Mutating an antibody against a subtilisin inhibitor domain

The target, a subtilisin inhibitor domain-containing protein from Streptosporangiaceae, or possibly one domain of it: MVALVAPGASPAQAADCSGSLIEHIPIKTYGHLDVYYDSATKRNCAKTVSSSSTWGASKFMAVYLIVCEETSPASSCKQRAMDYDDGQYKYYAGPRSLPAGGRCIFAIGKIYSTQASTSPTASHCG

The starting binder, an antibody Fv with heavy and light variable domains: VH: QVQLQQSGAELVRPGTSVKVSCKASGYTINSDELQWIKQRPGQGLEWIGVIVLGVGDADYNANFKGKATLTADKSSSIVYMQLSSLTSDDSAVYFCARADPDDDTALEYWGQGTTLTVSS VL: DVVMTQTPLSLPVSLGDQASISCSSSQSLNFFDLWNSLHWYLQKPGQSPKLLIYKVSNRASGVPDRFSGSGSGTYFTLKISRVEAEDLGVYFCSQHGNAIITFGGGTKLEIK

In silico complex, binder last:
Amino acid sequence: MVALVAPGASPAQAADCSGSLIEHIPIKTYGHLDVYYDSATKRNCAKTVSSSSTWGASKFMAVYLIVCEETSPASSCKQRAMDYDDGQYKYYAGPRSLPAGGRCIFAIGKIYSTQASTSPTASHCG
Amino acid sequence: QVQLQQSGAELVRPGTSVKVSCKASGYTINSDELQWIKQRPGQGLEWIGVIVLGVGDADYNANFKGKATLTADKSSSIVYMQLSSLTSDDSAVYFCARADPDDDTALEYWGQGTTLTVSS
Amino acid sequence: DVVMTQTPLSLPVSLGDQASISCSSSQSLNFFDLWNSLHWYLQKPGQSPKLLIYKVSNRASGVPDRFSGSGSGTYFTLKISRVEAEDLGVYFCSQHGNAIITFGGGTKLEIK
């Protein structure tokens, strides 16, 4: 959700992902992994978001975004770049964004010990 | 400071059910996962399942679906494992175990084990 | 599920020997700490397993520096530089991914 920021907002800002949603992957009933692609900037962005059932509960949450050296779908991802956010969170992990034009990505979302990822491992190539 | 205390040894008959407990202290029940592990005499370790204490949701090894049921009592910080339709194959030591809640999957804390003997 | 295969099943040694135990996984465990959930445990007779090495190569609290872990991808090794009597027992590797834990079959470290 994008909302107007009041004047004088602190420097702790939460820039949401830009572009089109390309993945919405459930992590059991706990939440989901969202992945975006912005064709103008050629960046992928990922975040892990709590579901209503876990919203506001402090819990382990993580998001990992890996840009692969691969340029076509594959069962492995040789890491070219990576960014992540993990911790004890109530609402979401991330967002995290990387330039990924022409390359595949691998994104992972985790809540508690349960995870979900994009598939195949190297995917969303282009 | 985390301590897992399990209920005592059980001697039960085939075809019955048993409920064993694991009492956790030193952490909040709402943010932690608790694992259950089976070890038959002279055998390796077999993961049974996990319960998310604050939610009460559980996941199971496919081999234990229908055999094991995990529940939690948040007010007492006790987790229960019920084993149903007992056979001699269920005779084992059962451990509860927990990782550090700060992003460590390594099972640092183990209960002392509960020995279950299923005998006619 | 990820299958963990551990070798050897039994490792007879003399005190003071170097020992090496291997663990392989049916799927790659690489990517970084979240995916490198490969751990090692020692279980002495009559005791609960005790965490020895976590995340491939990190010694748990109180574990002597004669224990070291290494590996990546699908192949991992635990080494003991000088075996002492207190090191005898059964060693297990484990992996933890997507709420599921699988253990290796164990390696019994015992005196020749």

The site lies mostly on the target's strands. The light chain covers a hydrophobic patch around target Tyr64, Ile66 and Phe106, and hydrogen-bonds to the backbone at Ser113 and Gln115. The heavy chain meets target Lys28, Tyr30, Phe60, Gln88, Tyr112 and Ser113.

All structures and outcomes here are computed predictions, and no binding was measured. Numbering is sequential along each chain. Antibody residues are marked heavy or light, and unmarked numbered residues are the target's. Each variant is compared with the reference, the best design so far.

We begin with light L34E/A99L. Light Leu34 rests on Tyr64, and light Ala99 makes a backbone-to-backbone hydrogen bond with Ser113. Predicted affinity is lower. The variant cannot be placed reliably on the target, so its contacts are unknown. A charge may be costly beside the hydrophobic patch, or the new leucine may crowd the backbone bond.

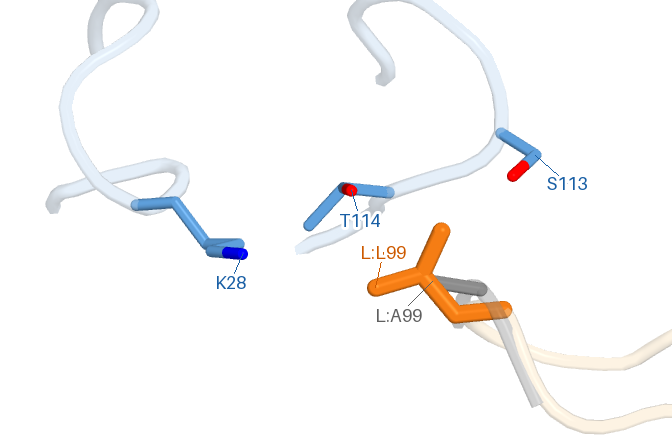
Light A99L, with the old side chain in gray, the new one in orange, and target Lys28, Ser113 and Thr114 in blue. The close-ups each come from a single predicted structure, whose polar contacts are dashed; the discussion ignores those that don't recur across predictions.

Light F31V/N98Y replaces light Phe31, which touches Cys77, Phe106 and Thr121, and light Asn98, which lies against Gln115 and hydrogen-bonds to its backbone. Predicted affinity is far lower, with no dependable pose. Valine probably covers less surface than the ring, while tyrosine may not reproduce the small amide's bond.

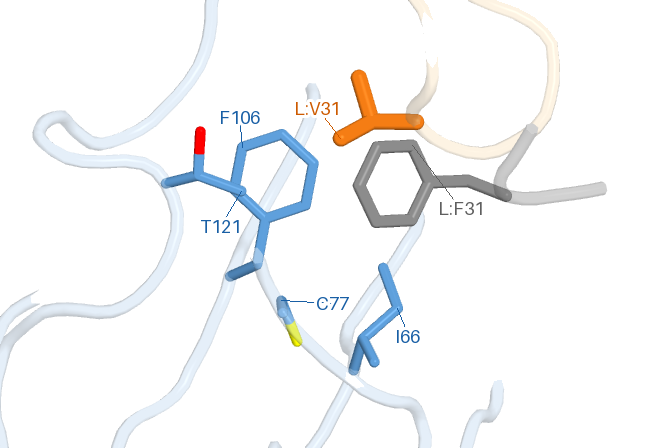
Light F31V near target Ile66, Cys77, Phe106 and Thr121.

Light F31Q/N98V alters the same ring contact and hydrogen bond. Again predicted affinity is much lower and the placement uncertain. Glutamine is a polar substitute for phenylalanine, and valine's side chain cannot hydrogen-bond, so either mutation could be responsible.

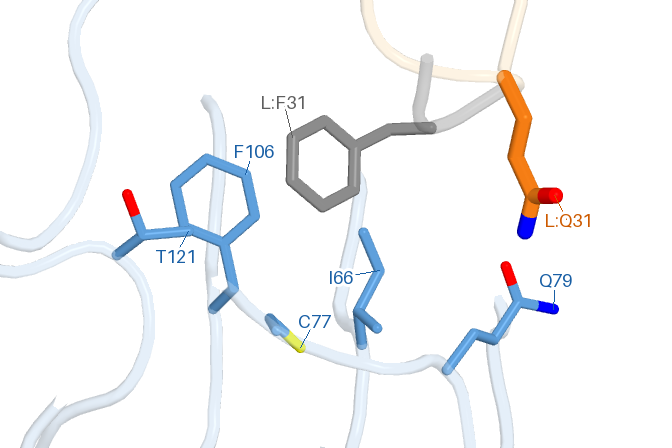
Light F31Q, overlaid on the reference pose, near target Cys77, Phe106 and Thr121.

Heavy D57L/D59T removes aspartates that each form a salt bridge with Lys28. Heavy Asp57 also touches and hydrogen-bonds to Tyr30. This variant has lower predicted affinity. Its contacts are unresolved, but losing the negative charge around the lysine is a plausible cause.

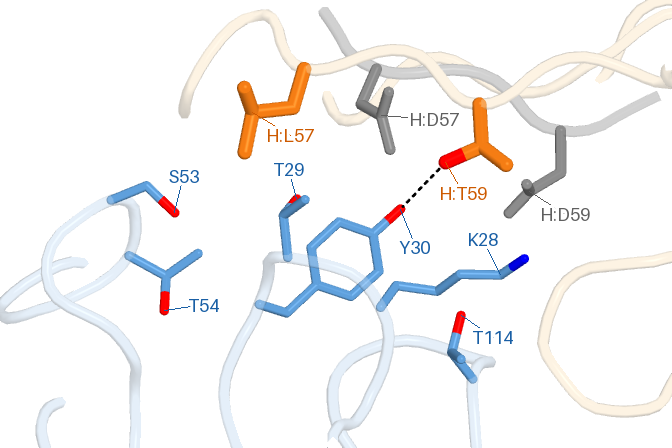
Heavy D57L/D59T near target Lys28, Thr29 and Tyr30.

Heavy D103L/light N98T changes both chains. Heavy Asp103 touches Phe60 but sits near the like-charged Asp86, and light Asn98 bonds to Gln115. Predicted affinity comes out lower, without a trustworthy structure. Any relief of repulsion may be outweighed by threonine, which is polar but has a shorter reach than asparagine.

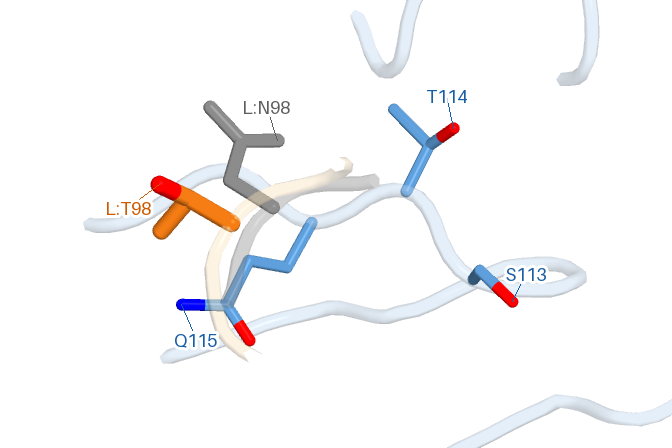
Light N98T beside target Ser113, Thr114 and Gln115.

In light F32V/L34F, the original phenylalanine contacts Ile66 and the leucine contacts Tyr64. Predicted affinity is about the same, so the reference stays. Light Val32 makes no lasting contact, while light Phe34 reaches both Tyr64 and Ile66, perhaps compensating for its neighbor. Heavy Asp104 also gains a salt bridge with Lys110.

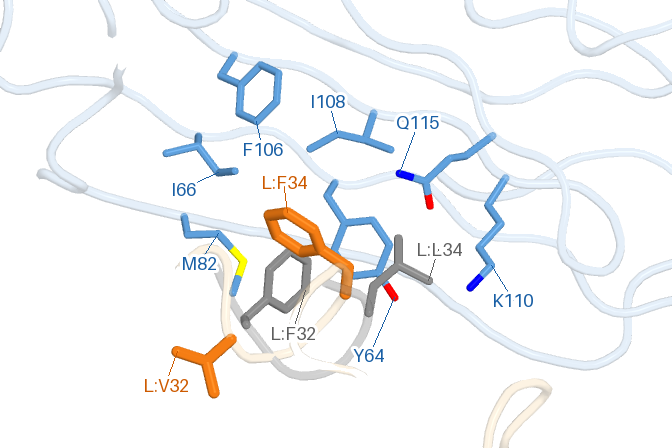
Light F32V/L34F near target Tyr64, Ile66 and Phe106.

Light N98T/A99L alters the adjacent residues that bond to the backbone of Gln115 and Ser113. The result is far lower predicted affinity and no clear pose. Hydrogen bonds need close, well-aligned partners, and these branched side chains may disturb that alignment.

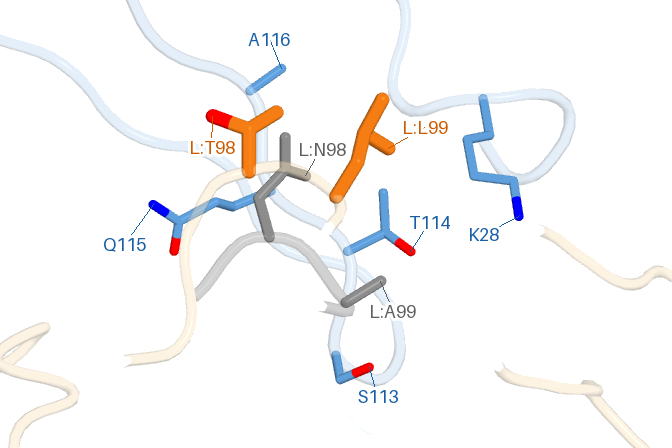
Light N98T/A99L along target Ser113, Thr114 and Gln115.

Heavy E33G/V52M changes residues that both lean on Tyr112. Heavy Glu33 also hydrogen-bonds to the side chain and backbone of Ser113. Predicted affinity is much lower, and the new contacts cannot be read. Glycine gives up the bonding carboxylate, and the longer methionine may fit poorly against the tyrosine.

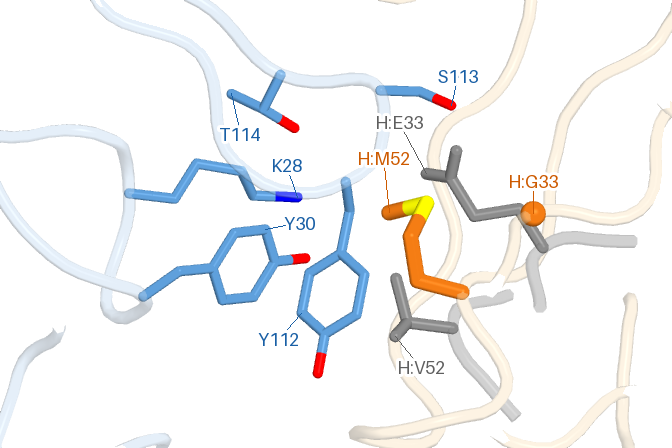
Heavy E33G/V52M near target Tyr30, Tyr112 and Ser113.

Heavy D57G/light F31W replaces the aspartate that engages Lys28 and Tyr30, along with the ring that meets Cys77, Phe106 and Thr121. Predicted affinity is lower. With the pose in doubt, the lost salt bridge and the bulkier ring both remain possible explanations.

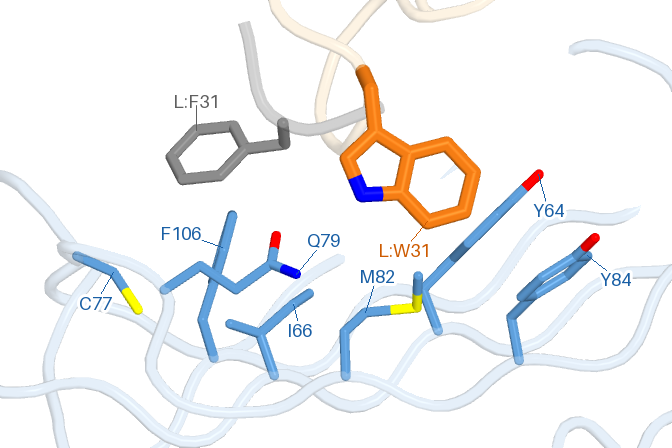
Light F31W near target Tyr64, Ile66, Cys77 and Phe106.

In heavy V55W/D59S, the outgoing valine touches Tyr112 and the aspartate pairs with Lys28. Here predicted affinity is far lower, and no reliable arrangement emerges. Tryptophan may be too large for the valine's space, while serine cannot supply the negative charge.

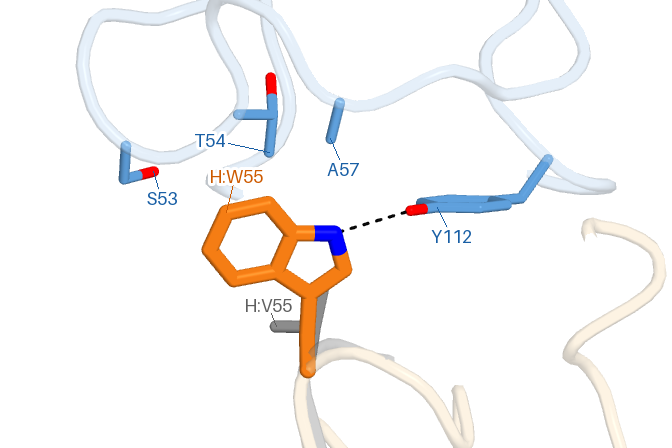
Heavy V55W near target Thr54, Ala57 and Tyr112.

Heavy D102E/D103W replaces one aspartate that grazes Gln88 and another that lies on Phe60 near Asp86. Predicted affinity is essentially unchanged. Neither new residue holds a contact, suggesting that these side chains matter little. Elsewhere, heavy Asp104 gains the Lys110 salt bridge and light Phe31 loses touch with Thr121.

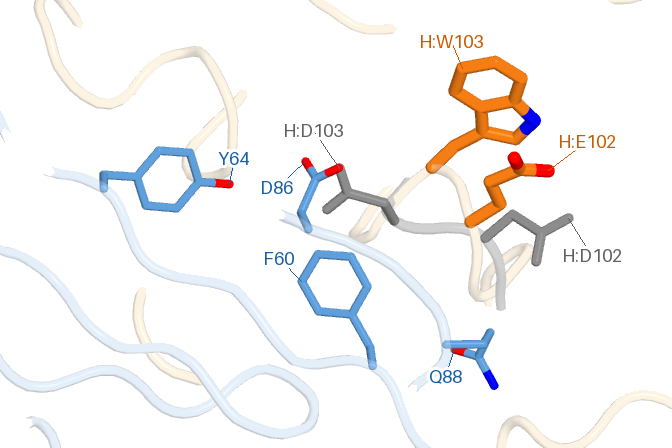
Heavy D102E/D103W near target Phe60, Asp86 and Gln88.

Heavy D103F/light L34W puts aromatics where the reference touches Phe60 and Tyr64, respectively. Predicted affinity stays about level, and the starting design remains the reference. Heavy Phe103 finds no steady partner, light Trp34 keeps the Tyr64 contact, and heavy Pro101 settles against Gln88. Light position 34 appears to accept hydrophobic side chains of several sizes.

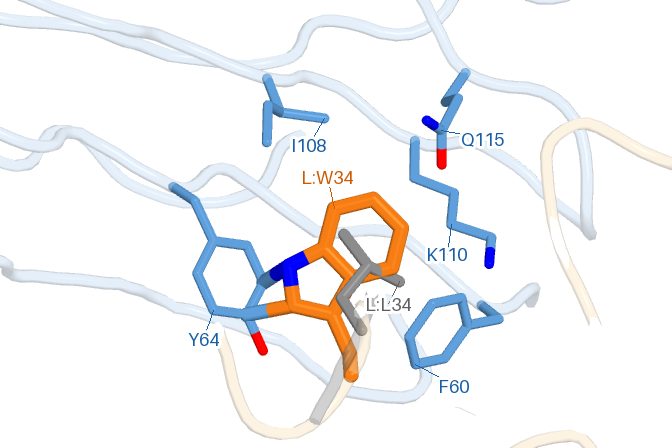
Light L34W near target Phe60, Tyr64 and Ile108.

Light F32Y/N98E adds a hydroxyl to the ring on Ile66 and replaces the amide bonded to Gln115. Predicted affinity is much lower, with the interface undetermined. The hydroxyl may be unwelcome on a hydrophobic surface, and charged glutamate, unlike asparagine, has no side-chain hydrogen to donate.

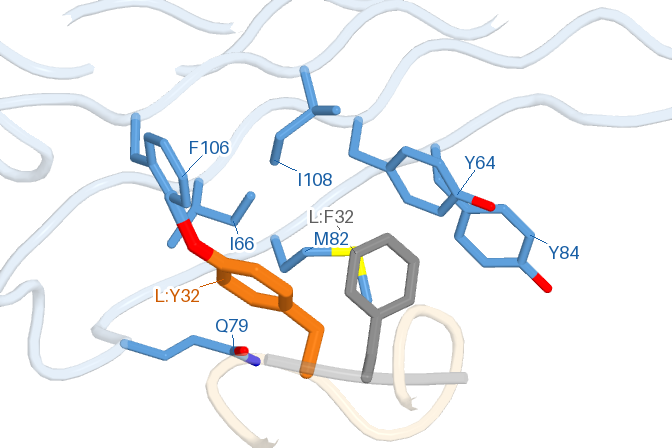
Light F32Y near target Tyr64, Ile66 and Phe106.

Heavy A58L/T105S changes residues that only brush Lys28 and Lys110, respectively. Predicted affinity is far lower, and there is no convincing pose. Such faint contacts do not explain the result, though a change in the shape of the antibody's loops might.

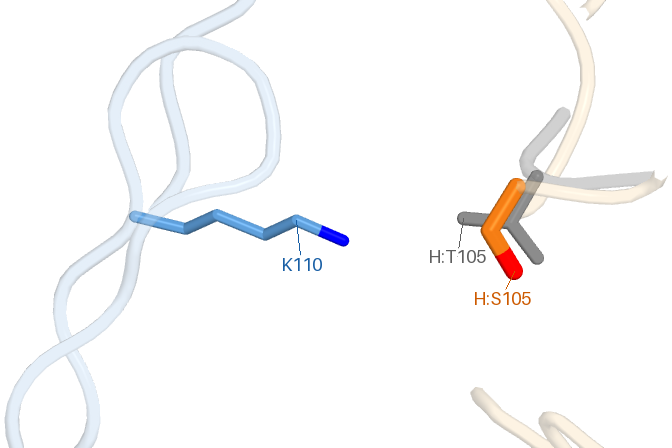
Heavy T105S, overlaid on the reference pose, beside target Lys110.

In light W35L/G97W, the original tryptophan lies against Phe106, Ile108 and Gln115, while the glycine has no stable contact. Predicted affinity is higher, and this variant becomes the reference. Light Leu35 now meets Tyr64, and light Trp97 takes up the contact with Gln115. Moving the large ring between loops may improve the fit, though neither mutation can be credited alone. The salt bridge from heavy Asp104 to Lys110 also forms, but earlier variants gain it without a net benefit.

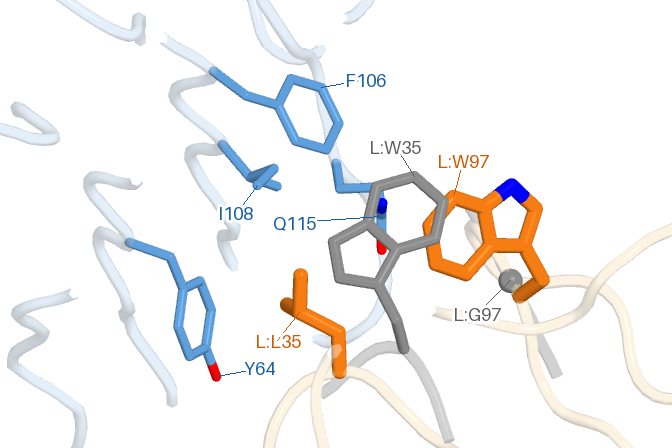
Light W35L/G97W near target Tyr64, Phe106, Ile108 and Gln115.

On this new reference, heavy E33Y/light N98L replaces the side chains that hydrogen-bond to Ser113 and Gln115. Predicted affinity is far lower, with no secure placement. Leucine cannot supply the amide's bond, and tyrosine is unlikely to match the geometry of a carboxylate.

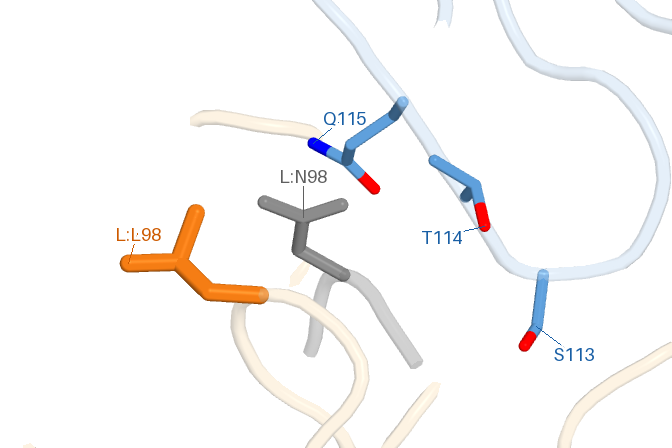
Light N98L, overlaid on the reference pose, beside target Ser113, Thr114 and Gln115.

Heavy S31N/D104N changes a serine that skims Ser58, Lys59 and Tyr112, and the aspartate that touches Phe60 and pairs with Lys110. The variant has higher predicted affinity, and both mutations are kept. Heavy Asn31 rests against Ser58. Heavy Asn104 stays on Phe60 and trades the salt bridge for a hydrogen bond to the Tyr112 backbone. A neutral amide may cost less to bury there, but the Ser58 contact could also account for the gain.

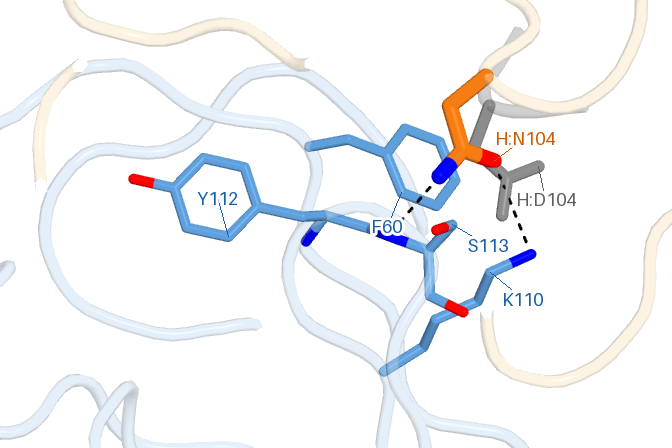
Heavy D104N near target Phe60, Lys110 and Tyr112.

The best design carries light W35L/G97W and heavy S31N/D104N. Its predicted affinity is far higher than that of the start, and its interface is modelled with moderate confidence.

Its sequence: VH: QVQLQQSGAELVRPGTSVKVSCKASGYTINNDELQWIKQRPGQGLEWIGVIVLGVGDADYNANFKGKATLTADKSSSIVYMQLSSLTSDDSAVYFCARADPDDNTALEYWGQGTTLTVSS VL: DVVMTQTPLSLPVSLGDQASISCSSSQSLNFFDLLNSLHWYLQKPGQSPKLLIYKVSNRASGVPDRFSGSGSGTYFTLKISRVEAEDLGVYFCSQHWNAIITFGGGTKLEIK

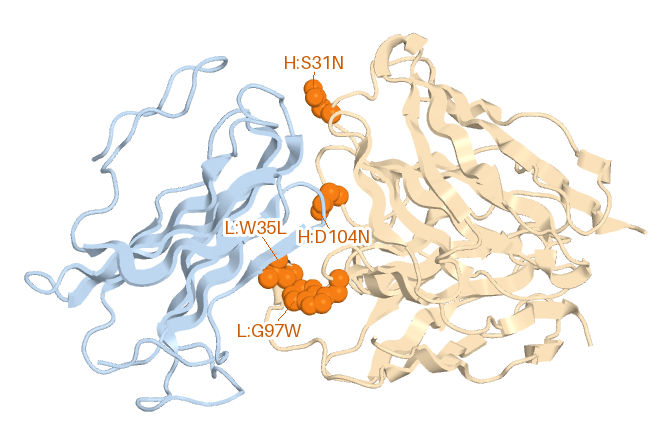
The whole final complex, with the target in pale blue, the binder in pale orange and the mutated side chains as orange spheres.

Against this target, the predictions favor well-placed hydrogen bonds along the stretch from Tyr112 to Gln115. These come from heavy Glu33, heavy Asn104, light Asn98 and the backbone of light Ala99. Every variant that replaces light Asn98 has lower predicted affinity, although each carries another mutation too. Nearby, heavy Asp57 and Asp59 supply negative charge for Lys28, and compact valines at heavy 52 and 55 suit the surface formed by Tyr30 and Tyr112.

Over the hydrophobic patch, the predictions favor nonpolar side chains. In the final model, light Phe31 meets Thr121, light Phe32 covers Ile66 and Phe106, light Leu34 reaches Met82 and Tyr84, and light Leu35 lies on Tyr64. Light Leu35 is favored together with light Trp97, as heavy Asn31 is with heavy Asn104.

Because the mutations come in pairs, advice about single positions is inference. Aromatics at heavy 103 or light 34 seem tolerated but bring no evident gain, and heavy Ala58 and Thr105 look best left alone. The predictions argue against putting polar or charged groups on the hydrophobic patch, adding bulk at heavy 52, heavy 55 or light 99, and removing the side chains that engage Lys28, Ser113 and the backbone of Gln115.